User: The target is the protein component of ribonuclease P from Desulfobulbaceae, and the binder is an antibody Fv.
Target: MLRVTGEFQAVYKAGARYRGNGLTLIILANDLEYSRLGISVSRKVGNAVRRNRIKRLIRETFRLNRELFPHGADVVWAIRPDFNIDNLLDMKRCAAKALAMQSGRRHVSVRATKKNV
Starting Fv: VH: QVQLVQSGAEVKKPGSSVKVSCKASGYTSDDDDYSWVRQAPGQGLEYLGIIMLFFDHTNYNEKFKGRVTITADKSTSTAYMELSSLRSEDTAVYYCAREEYGYGEPSSEDLVWGQGTMVTVSS VL: DVVMTQSPLSLPVTLGQPASISCRSSQSLRKSIGNKLFYWFQQRPGQSPRRLIYKGSNRASGVPDRFSGSGSGTDFTLKISRVEAEDVGVYYCMQFLQGQYTFGQGTKLEIK
Where is the site?

Reply: It spans the target helix carrying F8, Q9, Y12 and K13, neighbouring strands, and loop residues such as R80. Numbering is sequential along each chain. All structures and outcomes here are computed predictions, not measurements.

User: Call the best design so far the template. As a first step, would swapping it for the heavy-chain Y103Q variant improve our hit?

Reply: No, the predicted change is lateral, so the template stays. In CDR-H3, tyrosine lies against target R17, Y18 and R19 and hydrogen-bonds to R19. Glutamine only grazes that strand, but the backbone of heavy-chain Y101 and G102 now bonds to target R19, perhaps compensating.

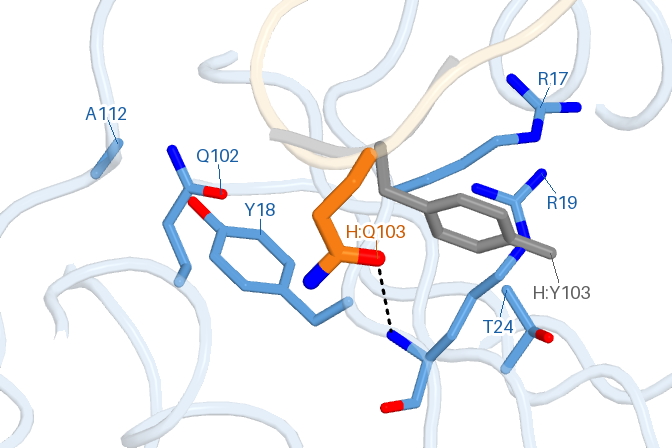
Heavy-chain Y103Q, with the old side chain gray, the new one orange, and target residues including R17, Y18 and R19 blue. Dashes in these pictures mark polar contacts in a single prediction; the text counts only contacts that most of the models share.

User: How would binding shift with heavy-chain F55I?

Reply: It is predicted to strengthen, and this becomes the template. Both side chains reach from CDR-H2 to target F8, Y12 and S40. With isoleucine, heavy-chain F54 also meets target T24, and heavy-chain H57 meets target F8, suggesting that a smaller hydrophobic residue lets the loop settle better.

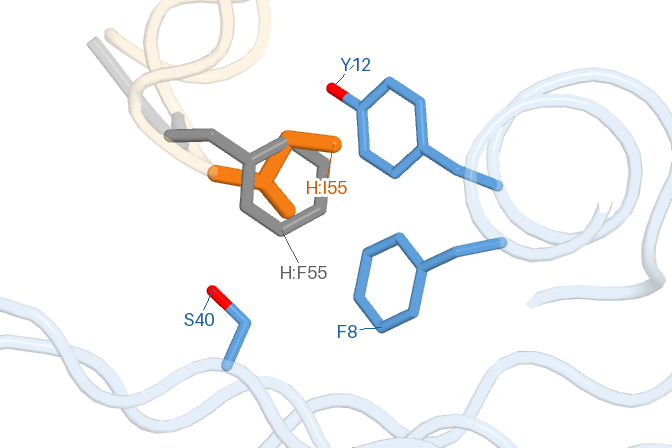
Heavy-chain F55I beside target F8, Y12 and S40.

User: What would you expect from light-chain S32N?

Reply: Expect roughly unchanged binding, so serine stays. Asparagine keeps this CDR-L1 position's hydrogen bond to the target A29 backbone. Packing against target N30 and light-chain K31's backbone bond to target D31 disappear, apparently at little cost.

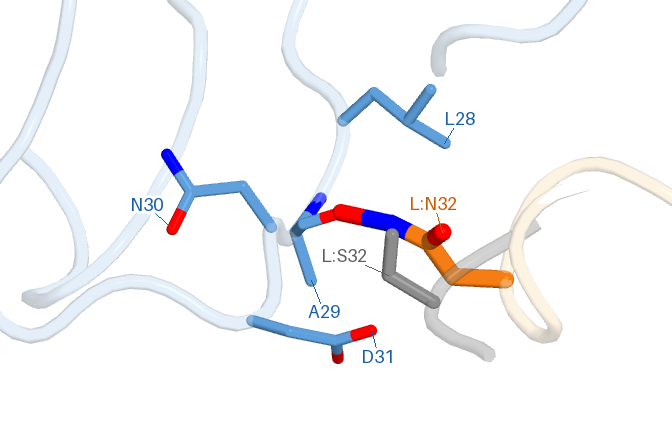
Light-chain S32N beside target A29, N30 and D31.

User: What does heavy-chain E105D do to binding?

Reply: Nothing notable; modelled binding holds steady, and the template is unchanged. Glutamate in CDR-H3 brushes target A16, while the shorter aspartate rests against it. Elsewhere, heavy-chain D33 gains contact with target Y12, but heavy-chain D56 loses a salt bridge to target R43, possibly an even trade.

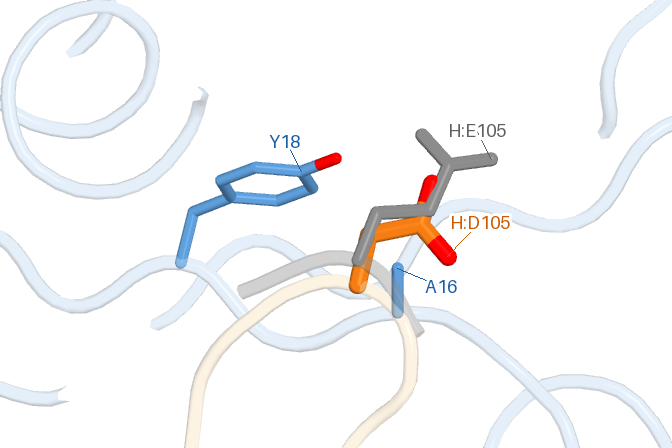
Heavy-chain E105D near target A16 and Y18.

User: Would the heavy-chain T28K/D56E variant improve on the template?

Reply: Yes, a predicted improvement, and both substitutions carry forward. At CDR-H2 position 56, aspartate's salt bridge to target R43 gives way to glutamate packing against target S42 and hydrogen-bonding to S42 and the R43 backbone. Neither residue at CDR-H1 position 28 holds a lasting contact. Glutamate's extra reach may help, but this step cannot separate the two substitutions.

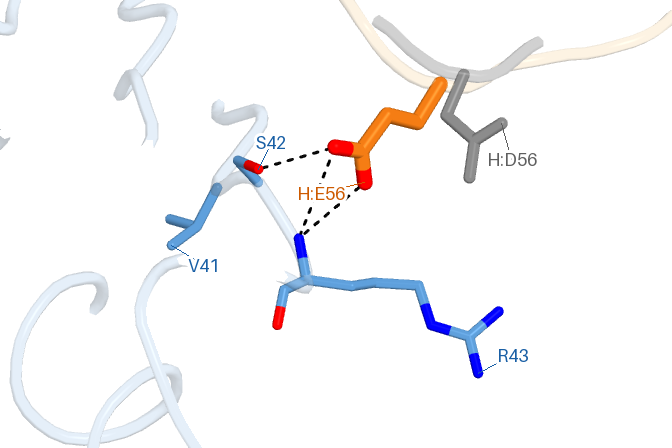
Heavy-chain D56E beside target V41, S42 and R43.

User: How would binding shift if the binder took on heavy-chain M52I?

Reply: It is predicted to weaken sharply, so methionine stays. From CDR-H2, methionine touches target Q9 and Y12, whereas isoleucine reaches only Y12. Heavy-chain D33 also loses its hydrogen bond and packing with target Y12. A long, flexible side chain probably follows this helix better than a branched one.

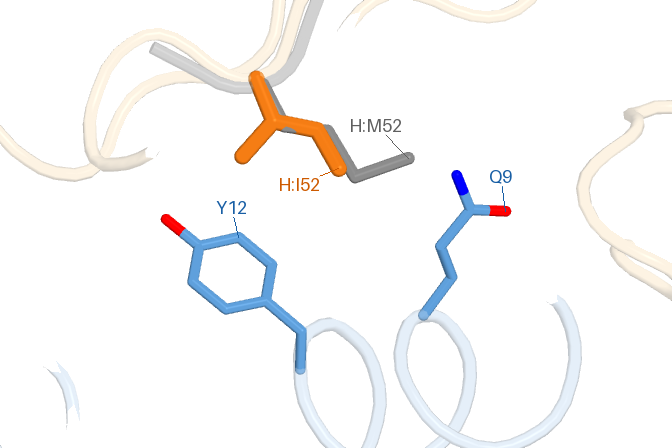
Heavy-chain M52I with target Q9 and Y12.

User: What should I expect from heavy-chain E56Q?

Reply: Expect about the same binding, with glutamate retained. Glutamine still lies against target S42 and hydrogen-bonds to the backbone of target V41 and R43. Length and hydrogen bonding therefore seem to matter more than charge.

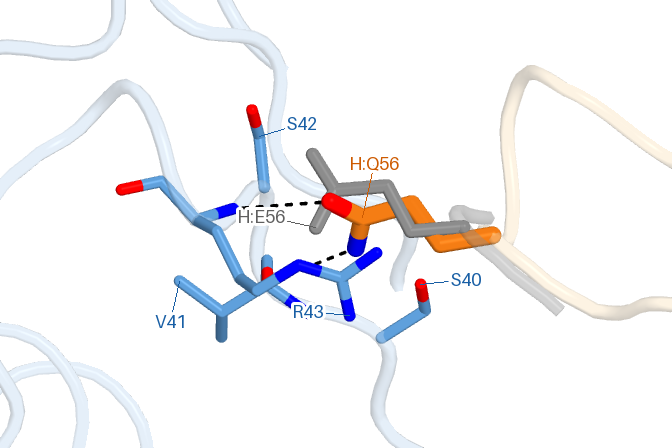
Heavy-chain E56Q alongside target S40, V41, S42 and R43.

User: What does heavy-chain I55Y do?

Reply: It greatly weakens predicted binding, so isoleucine stays. Isoleucine nestles among target F8, Y12 and S40, its backbone bonding to S40. Tyrosine instead contacts target Y12 and I26 and hydrogen-bonds to R17. The Fv shifts, and heavy-chain D30 and D31 lose their respective salt bridges to target R80 and R17. Since phenylalanine also trails isoleucine, an aromatic ring may be too bulky here.

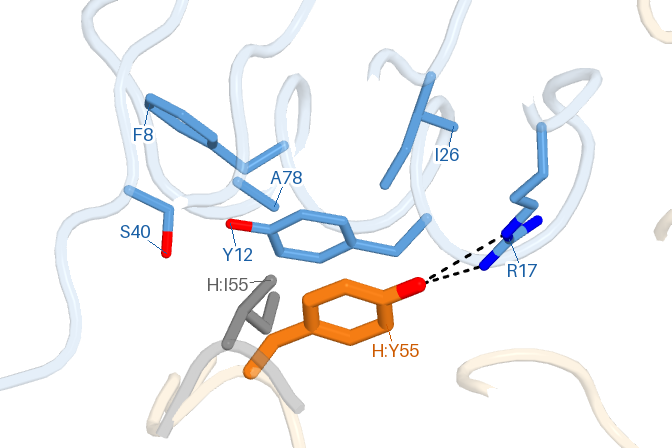
Heavy-chain I55Y among target F8, Y12, R17, I26 and S40.

User: Would swapping the template for the heavy-chain E56Y variant help?

Reply: No, it is a large predicted setback and is dropped. Tyrosine still leans on target S42 but loses glutamate's hydrogen bonds to S42 and the R43 backbone. Glutamine also bonds to that backbone, which may be why it is tolerated and tyrosine is not.

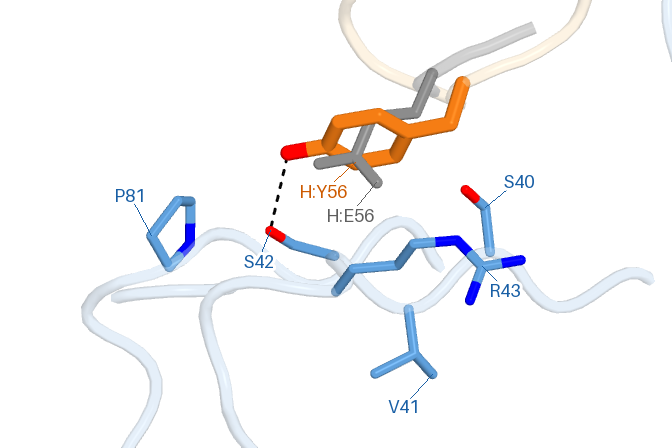
Heavy-chain E56Y near target V41, S42 and R43.

User: How would binding respond to light-chain F96Y?

Reply: It is expected to weaken, so phenylalanine stays. This CDR-L3 ring sits against target Q9 and K13. Tyrosine keeps the K13 contact but trades packing against Q9 for a hydrogen bond, while heavy-chain contacts show both gains and losses. The new bond may not repay the cost of removing water from the hydroxyl.

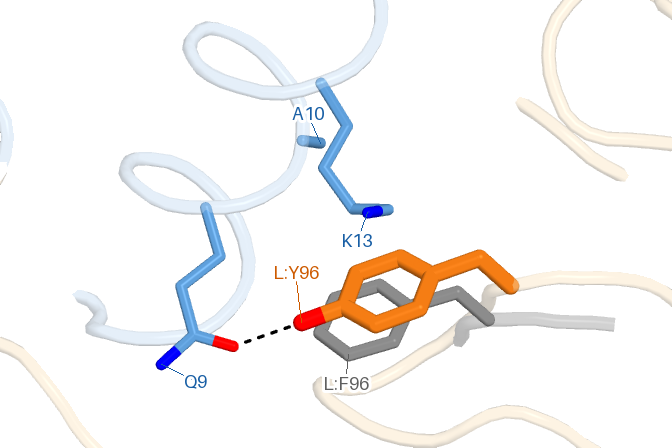
Light-chain F96Y beside target Q9, A10 and K13.

User: What would you expect if heavy-chain N59L were applied?

Reply: Expect much weaker binding; the template keeps asparagine. Its hydrogen bond from CDR-H2 to target Q9 is one that leucine, though touching Q9, cannot make. The Fv repositions, and heavy-chain D30 and D31 lose their salt bridges, suggesting that the bond helps orient the binder.

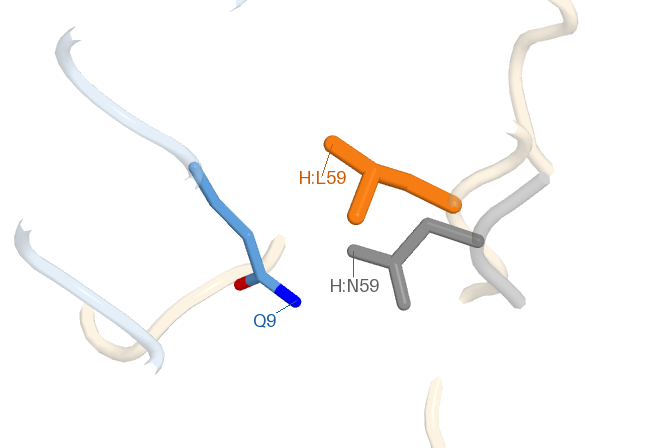
Heavy-chain N59L at target Q9, with the old binder overlaid on the new pose.

User: What does heavy-chain F54L do to binding?

Reply: It strengthens modelled binding and joins the template. Leucine in CDR-H2 touches target Y12, T24, A78 and R80, as phenylalanine does, though the backbone bond to R80 goes, as does heavy-chain D31's bond to target Y12. Meanwhile, heavy-chain Y103 gains packing against target R17 and Y18, and heavy-chain S107 bonds to the target R17 backbone. The smaller side chain may let CDR-H3 seat more closely.

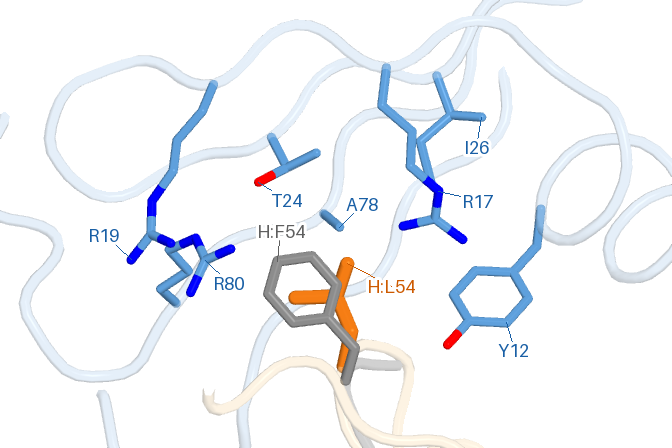
Heavy-chain F54L among target Y12, T24, A78 and R80.

User: Would the light-chain F96N variant improve our hit?

Reply: No, it is a predicted setback, so the template stands. Phenylalanine covers target Q9 and K13, while asparagine hardly reaches K13. Together with the tyrosine result, this suggests a preference for a large nonpolar side chain.

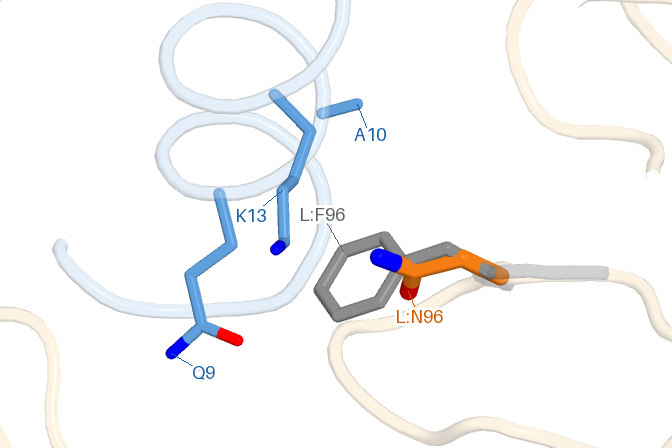
Light-chain F96N beside target Q9, A10 and K13.

User: How would binding shift with heavy-chain D30K/E105R?

Reply: It is predicted to stay level, and neither substitution is kept. Lysine in CDR-H1 forfeits aspartate's salt bridge to target R80. Arginine only skims target A16 and Q102, where glutamate rests against A16. The contacts don't explain why these losses cost so little.

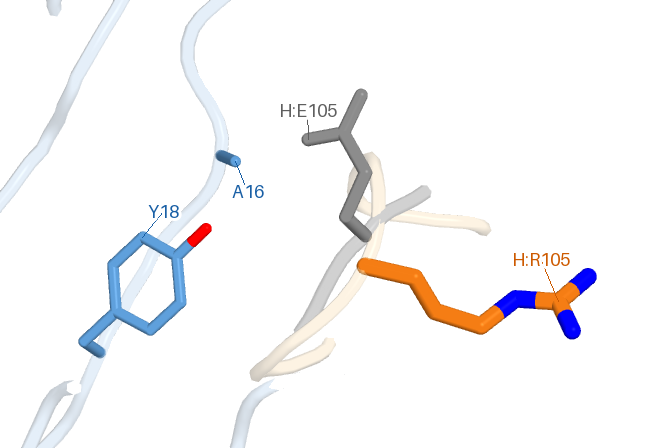
Heavy-chain E105R near target A16 and Y18.

User: What would you expect from light-chain S32Q?

Reply: Expect little change in binding, so serine remains. Glutamine keeps contact with target N30 but loses serine's hydrogen bonds to target A29 and D31, while light-chain I33 gains contact with target A10. As with asparagine, this position seems tolerant of polar replacements.

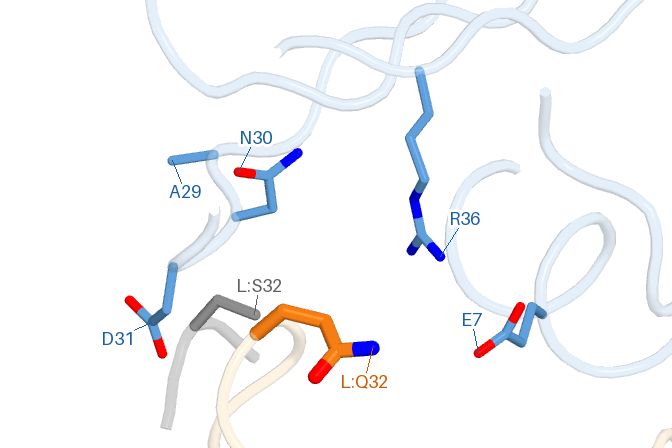
Light-chain S32Q near target A29, N30 and D31.

User: Which design is best overall?

Reply: The template carrying heavy-chain T28K/F54L/F55I/D56E, with the light chain unchanged. It is predicted to bind far better than the start, and its interface is modelled with confidence.
Its sequence: VH: QVQLVQSGAEVKKPGSSVKVSCKASGYKSDDDDYSWVRQAPGQGLEYLGIIMLLIEHTNYNEKFKGRVTITADKSTSTAYMELSSLRSEDTAVYYCAREEYGYGEPSSEDLVWGQGTMVTVSS VL: DVVMTQSPLSLPVTLGQPASISCRSSQSLRKSIGNKLFYWFQQRPGQSPRRLIYKGSNRASGVPDRFSGSGSGTDFTLKISRVEAEDVGVYYCMQFLQGQYTFGQGTKLEIK

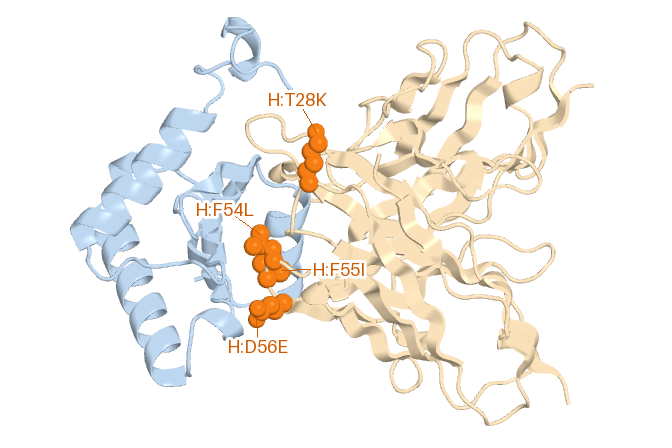
The whole final complex, with the target pale blue, the binder pale orange, and side chains that differ from the start as orange spheres.

User: What does this target want from a binder?

Reply: The predictions favor a closely fitted heavy-chain CDR-H2: flexible methionine at 52, aliphatic leucine and isoleucine at 54 and 55 around target Y12, glutamate or glutamine at 56 to reach the target R43 backbone, and asparagine at 59 to hydrogen-bond with target Q9. They also favor phenylalanine at light-chain 96, against target Q9 and K13. Heavy-chain D33 and E99 and both chains' Y101 engage target K13 too, though no step varies them.

Heavy-chain 30, 103 and 105 and light-chain 32 tolerate the substitutions tried, without gain. The predictions argue against aromatic rings at heavy-chain 54 to 56, isoleucine at heavy-chain 52, leucine at heavy-chain 59, and polar groups at light-chain 96.